Editing a nanobody against a Streptomyces regulator

The target is a helix-turn-helix transcriptional regulator from Streptomyces.

Target sequence: MTTPAAPPADGLDRVAPRLRDMRRSRGLTLEAAAQRAGLSPAHLSRLETGHRQPSLPMLLALARIYGTTVGEVLGELPPEEQPVIRGGRTAPMNADGWTYHQVGASGRAMQALRVVVPYGAQGDLVRVHPGEEWLYVLSGRLRLALGDTVHEMGPGDSAHFDSLTPHRIAAAGPEGAELLFMHTLLQSPDLHPHV

Starting nanobody: EVQLVESGGGLVQAGGSLRLSCAASGFTVSSNAMTWYRQAPGKEREWVAAILASGTTAYADSVKGRFTISRDNSKNTVYLQMNSLKPEDTAVYYCNVFGRNSGGKLEDYWGQGTQVTVSS

The two are predicted to dock like this:
């Protein structure tokens, strides 16, 4: 039997050294990068040595701090000059029970992920960063907290909001939720040091 | 019109197996999260298993390792394979989907249920 499986999720095996290299190339100490990401230095150290897998919110935060994309952190090769990304070609990543994979082209201003949120998984508090967020529920039940308001969402519902608005997502039912999640890479001057 | 029809229930001795089916119409099983619930006499309805559009599955702790949810997209049908059955698994089993009706309102759709009885 030689049926090819979906591309392997080997980006997780290489994520740790990439995070360390990206931090070092930006001249950030472990302590400075951890503080900006809202992590303890011990937590970031475990991510950089492979002793802990990053959550989706953590990958988003680190990508923004290092001026890069989630796709580059995961080591996915950008589709060279290709506007169409074929659905069977991206490797999924599993972290803290969440499943996600890049569905937009790397290196673009707008980044897109397909995300599976399991019921009962409680994500870390998402750090607020400059930019816009857009999400669209594909299946299941989603709870979105935006500032002081909680929204229950189902298939076909979408939300569009400023990333500076405090926000959290969770599955609202035992079936979990699947969504498309898009965000822009708007960076503060502190997140885009001149290189 | 969304409809869900469960079948495959019955009487089985402890340690035995059953396979439940949920035939769906009015929507595409592979595009939705499909869920099994059960309700024992005198108890609240409880979640058993789910399969998401992606194919990702999840199980209640009480059935993990014994039950397997799956689907056949060509038949628009979801299955629940129940192995190593225990008397505690005795319940009416329901298939569920959460989606939009023709008026755009989100709601749950349920089948009529199929009885599973496990004798000791």
């Amino acid at each position: 039997m030689t049926t090819p499986a979906a591309p392997p999720a080997d980006g997780l095996d290489r994520v740790a050294p990439r995070l360390r290299d990206m931090r070092r190339s930006r001249g950030l100490t472990l302590e400075a990068a951890a503080q900006r990401a809202g992590l303890s230095p011990a937590h970031l150290s475990r991510l950089e040595t492979g002793h802990r897998q990053p959550s989706l919110p953590m990958l988003l935060a680190l990508a923004r701090i290092y001026g890069t994309t989630v796709g580059e952190v995961l080591g996915e090769l950008p589709p060279e000059e290709q506007p169409v990304i074929r659905g069977g070609r991206t490797a999924p990543m599993n972290a803290d029970g969440w499943t996600y994979h890049q569905v937009g082209a790397s290196g673009r201003a707008m980044q897109a992920l397909r995300v599976v949120v399991p019921y009962g998984a409680q994500g870390d508090l998402v750090r607020v960063h400059p930019g816009e967020e857009w999400l669209y529920v594909l299946s299941g039940r989603l709870r979105l907290a935006l500032g002081d308001t909680v929204h229950e969402m189902g298939p076909g519902d979408s939300a569009h909001f400023d990333s500076l608005t405090p926000h959290r997502i969770a599955a609202a039912g035992p079936e979990g939720a699947e969504l498309l999640f898009m965000h822009t890479l708007l960076q503060s001057p502190d997140l885009h040091p001149h290189v | 019109e969304v409809q869900l029809v469960e079948s495959g229930g019955g009487l089985v001795q402890a340690g035995g197996s059953l396979r439940l089916s949920c035939a769906a119409s009015g929507f595409t099983v592979s595009s939705n999260a499909m869920t099994w619930y059960r309700q024992a006499p005198g108890k609240e309805r409880e979640w058993v298993a789910a399969i998401l559009a992606s194919g990702t599955t999840a199980y209640a702790d009480s059935v993990k390792g014994r039950f397997t949810i799956s689907r056949d997209n060509s038949k628009n049908t979801v299955y629940l394979q129940m192995n190593s059955l225990k008397p505690e698994d005795t319940a009416v089993y329901y298939c569920n989907v959460f989606g939009r009706n023709s008026g755009g309102k989100l709601e749950d759709y349920w089948g009529q249920g199929t009885q599973v009885t496990v004798s000791s």

The site consists of strands and loops, chiefly target residues L138 to R141, M153 to D157 and P174 to E178. Numbering runs sequentially along each chain, without an antibody scheme. Every structure and effect described here comes from computer prediction rather than measurement. Each trial edits the template, meaning the best nanobody so far.

Trial 1. Problem: What does D108W in CDR3 do? Solution: The design is predicted to bind far worse. D108 forms a salt bridge with target R141, whereas the W108 variant has no reliable pose. Tryptophan is bulky and uncharged, so lost charge pairing, crowding or both may be responsible. The template stays.

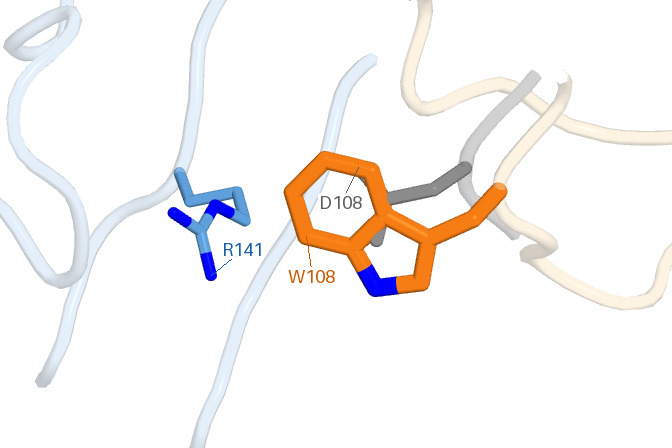
D108W is shown near target R141, with the old side chain gray, the new one orange and the target blue. Dashes in these pictures mark polar contacts in a single prediction; only those that persist from model to model count as bonds in the text.

Trial 2. Problem: How does T35Y in CDR1 fare? Solution: It underperforms badly in silico and is dropped. T35 only grazes target E175, and with tyrosine there the complex cannot be modelled confidently. The space may be too tight for an aromatic ring.

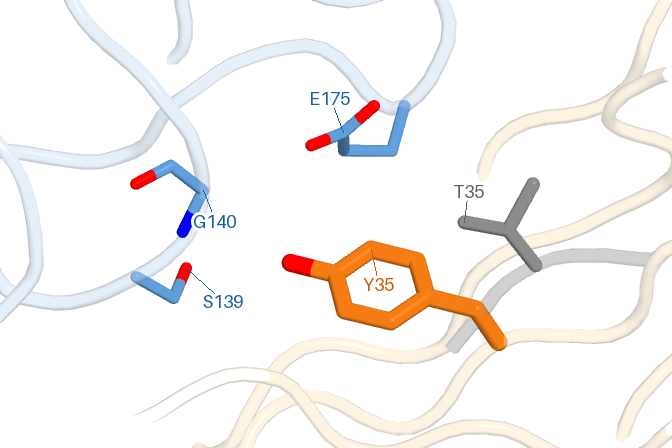
T35Y is shown with target S139, G140 and E175.

Trial 3. Problem: What follows from S54D in CDR2 with F98Y in CDR3? Solution: The pair is predicted to bind far worse and is discarded. In the template, S54 hydrogen-bonds to target E178, including through the backbone, and F98 rests against target R141 and P155. No dependable pose remains. Aspartate could repel the negatively charged E178, though this trial cannot separate the edits.

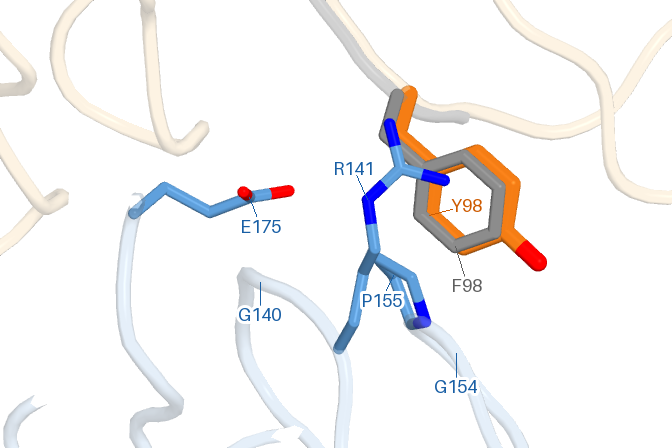
F98Y is shown with target R141, P155 and their neighbors.

Trial 4. Problem: How does A53I in CDR2 combine with F98D? Solution: The variant falls far below the template in silico and is not kept. A53 brushes target S139 and E178, and the edited nanobody finds no convincing placement. Aspartate might seem a partner for target R141, but it removes the ring lying against R141 and P155. The branched isoleucine could also contribute.

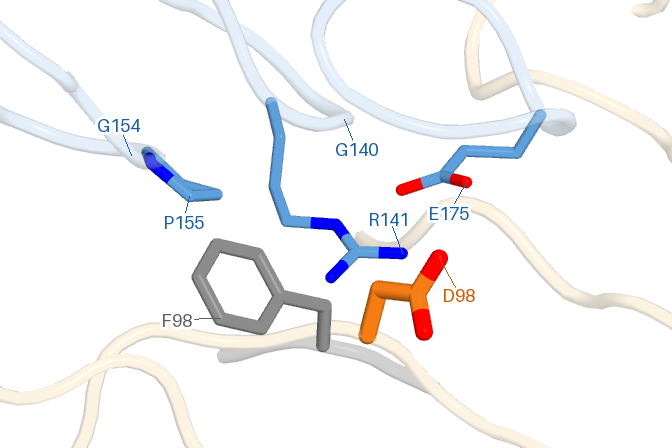
F98D is shown near target R141 and P155.

Trial 5. Problem: What happens when A53M accompanies F98Y? Solution: The design is predicted to bind about as well as the template, which stays. M53 reaches target L138 and makes a backbone hydrogen bond to target E178, while binder L52 settles against target E175. These added contacts bring no net gain. Y98 preserves the packing on target R141 and P155, suggesting that tyrosine is tolerated and that S54D was the main liability in trial 3.

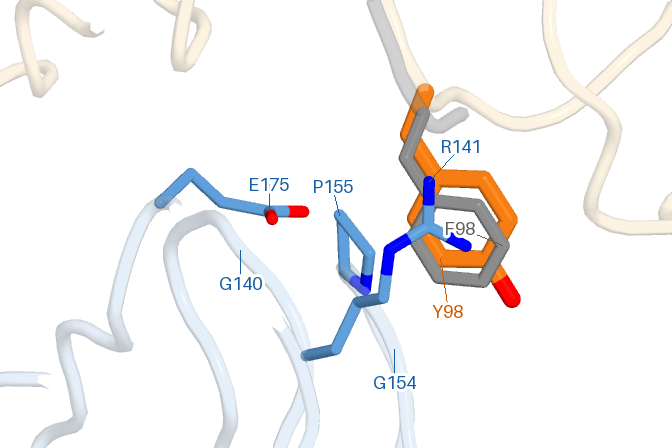
F98Y is shown among target G140, R141, G154, P155 and E175.

Trial 6. Problem: What is the effect of S102R and G103S in CDR3? Solution: Performance in silico is essentially unchanged, and neither edit is retained. Neither position touches the target consistently before or after, so the new charge and hydroxyl probably face solvent.

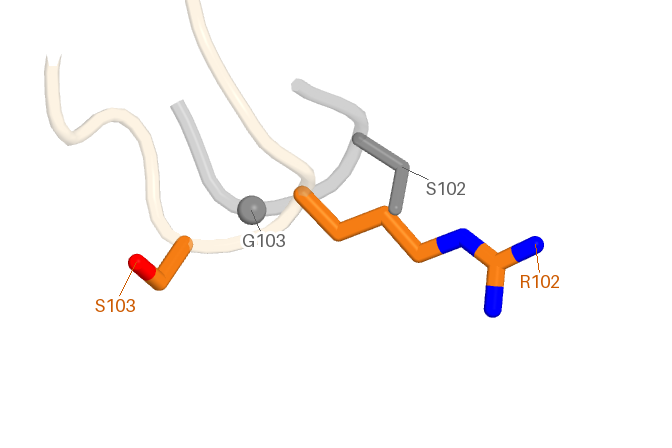
S102R and G103S are shown with no target residue close enough to draw.

Trial 7. Problem: How does T35K fare alongside F98D? Solution: This combination is predicted to bind far worse and is set aside. Lysine could in principle pair with target E175, and aspartate with target R141, yet no trustworthy pose emerges. Both variants carrying F98D lose heavily, which casts suspicion on that edit without clearing T35K.

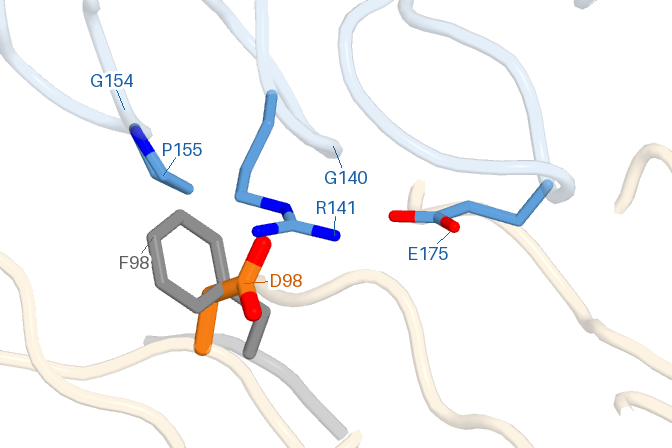
F98D is shown with target R141, P155 and E175.

Trial 8. Problem: What do F98K and R100K do in CDR3? Solution: They underperform sharply in silico, leaving the template in place. R100 makes a salt bridge with target D157 and a hydrogen bond to the backbone of target P155. Lysine keeps the charge but lacks arginine's broad, forked tip, while K98 replaces a ring with a positive charge near target R141. Either edit could explain why the pose becomes uncertain.

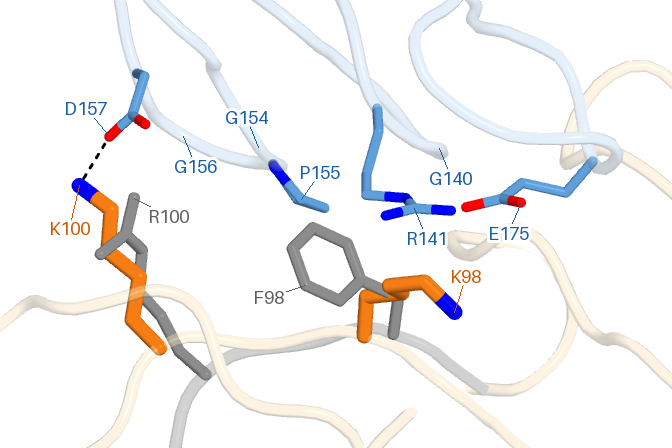
F98K and R100K are shown with target R141, P155 and D157.

Trial 9. Problem: What does F98N do alone? Solution: The nanobody is predicted to bind far worse, and the edit is dropped. Without the ring against target R141 and P155, it has no reliable placement. This single edit suggests that position 98 needs an aromatic face, which suits both arginine's flat tip and proline's ring.

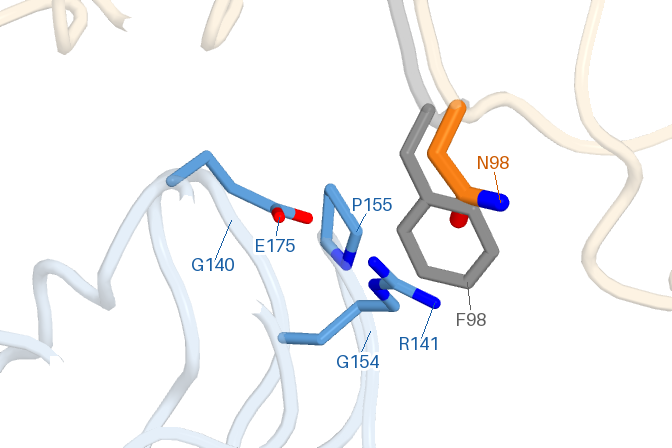
F98N is shown beside target R141 and P155.

Trial 10. Problem: How do S31L in CDR1 and L106V in CDR3 perform? Solution: The pair underperforms by a wide margin in silico and is discarded. S31 skims target L138 and L106 lies against target G154, but the variant cannot be positioned with confidence. Glycine leaves its backbone exposed for packing, and the shorter valine may fail to reach it. Neither edit is tested alone.

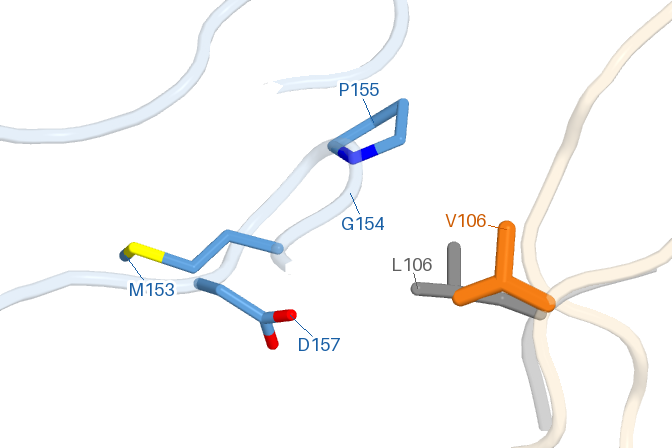
L106V is shown with target M153, G154, P155 and D157.

Trial 11. Problem: What results from N32Y in CDR1 with F98Y? Solution: The design is predicted to bind better and becomes the template. N32 hardly meets target S139, whereas Y32 packs against target P155. Y98 maintains its contacts with target R141 and P155, and binder A53 gains a backbone hydrogen bond to target S139. A second ring on the proline is a plausible explanation, although the gain belongs to the pair.

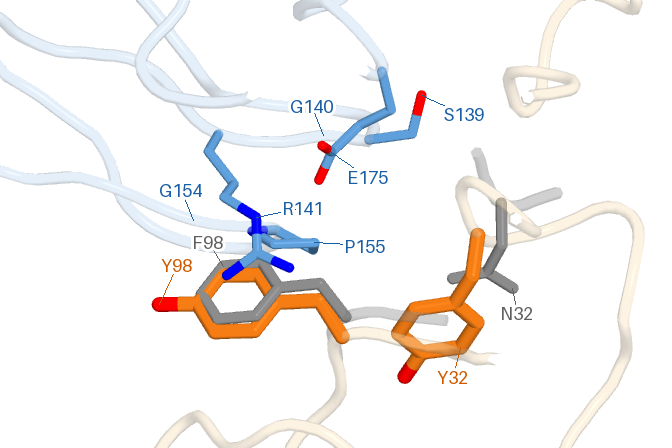
F98Y and N32Y are shown with target S139, R141 and P155.

Trial 12. Problem: What does A58S in CDR2 do? Solution: It outperforms the template in silico and is carried forward. A58 has no lasting target contact, while S58 lightly touches target P174 and E175. A small hydroxyl may suit this polar edge, but such faint contacts do not fully explain the gain.

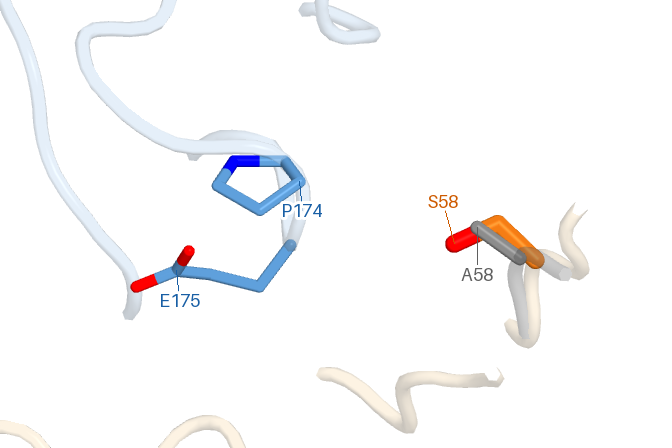
A58S is shown near target P174 and E175.

Trial 13. Problem: How does S31F in CDR1 fare? Solution: Predicted binding is about level, so S31 stays. Serine and phenylalanine both only brush target L138 and S139. This apparent room for bulk hints that L106V was the costlier edit in trial 10, although the template has since changed.

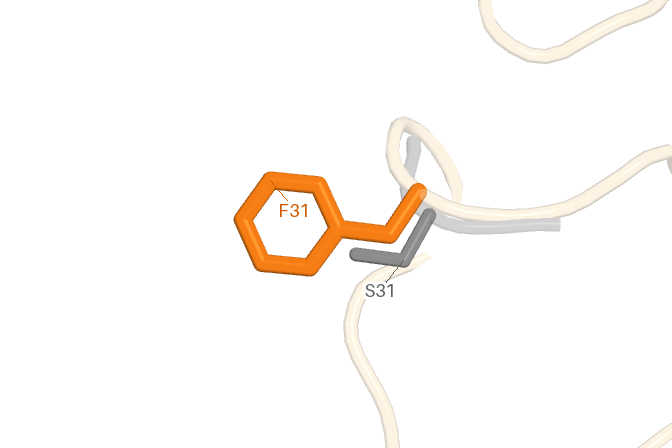
S31F is shown with no target residue near enough to draw.

Trial 14. Problem: What comes of N96Q with D108Q in CDR3? Solution: The variant is predicted to bind far worse and is not kept. N96's light touch on target R141 and D108's salt bridge with it both vanish, and neither glutamine holds a steady contact. Binder Y98 now hydrogen-bonds to R141 and binder L106 packs against it, but Y32 leaves target P155. Together with trial 1, this suggests that the negative charge at 108 matters.

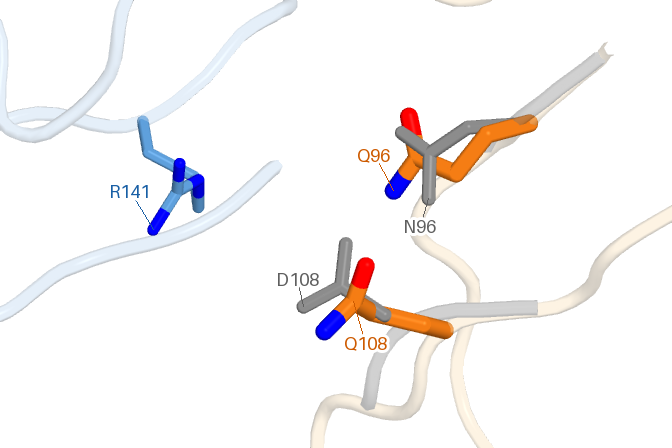
D108Q and N96Q are shown with target R141.

Trial 15. Problem: What is the effect of T35N in CDR1 with S54G in CDR2? Solution: The pair outperforms the template in silico and is adopted. N35 packs against target E175, which T35 only grazed, and binder L52 joins it there. G54 gives up serine's side-chain hydrogen bond to target E178 but keeps the backbone one. Closer packing around E175 may outweigh that loss, though the edits' contributions cannot be separated.

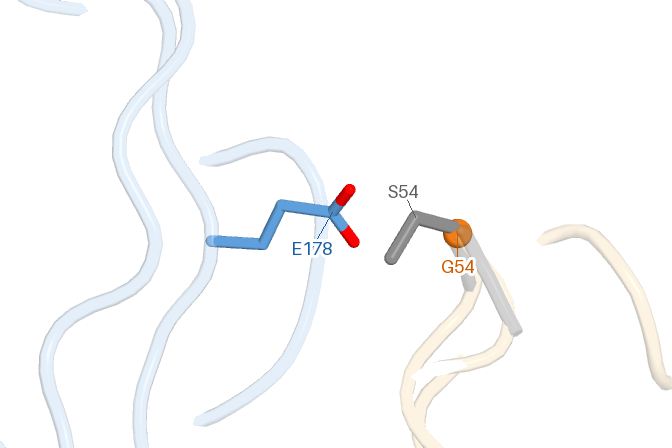
S54G is shown beside target E178.

The best design carries N32Y, T35N, S54G, A58S and F98Y. It is predicted to bind far better than the starting nanobody, with a confidently modelled interface.

Final nanobody: EVQLVESGGGLVQAGGSLRLSCAASGFTVSSYAMNWYRQAPGKEREWVAAILAGGTTSYADSVKGRFTISRDNSKNTVYLQMNSLKPEDTAVYYCNVYGRNSGGKLEDYWGQGTQVTVSS

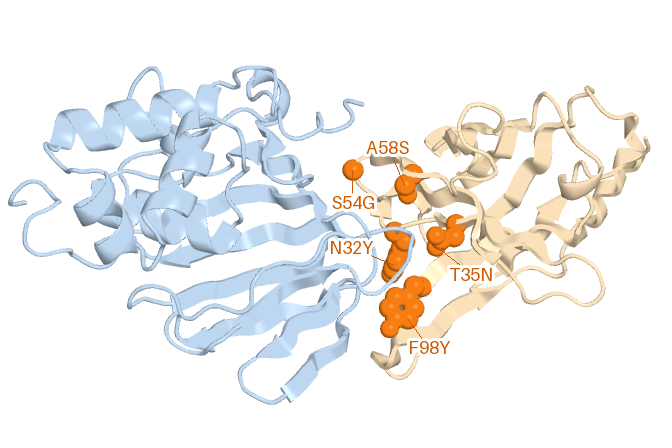
The final complex is shown with the target pale blue, the binder pale orange and the changed side chains as orange spheres.

The predictions favor a binder with an aromatic ring at 98 against target R141 and P155, and a tyrosine at 32 also covering P155. They favor keeping two charge pairs, binder D108 with target R141 and binder R100 with target D157, along with leucine at 106 against target G154. Binder A33, N35, A50 and L52 surround target E175, while framework W47 rests on target P174 and S58 sits at the edge. The small residues A53 and G54 make backbone hydrogen bonds to target S139 and E178, respectively.

The predictions argue against a nonaromatic polar residue at 98, a large ring at 35 and loss of the acid at 108. Less certainly, they disfavor an acid at 54 or a shorter side chain at 106. The edits at 102 and 103, and phenylalanine at 31, offer no computed benefit.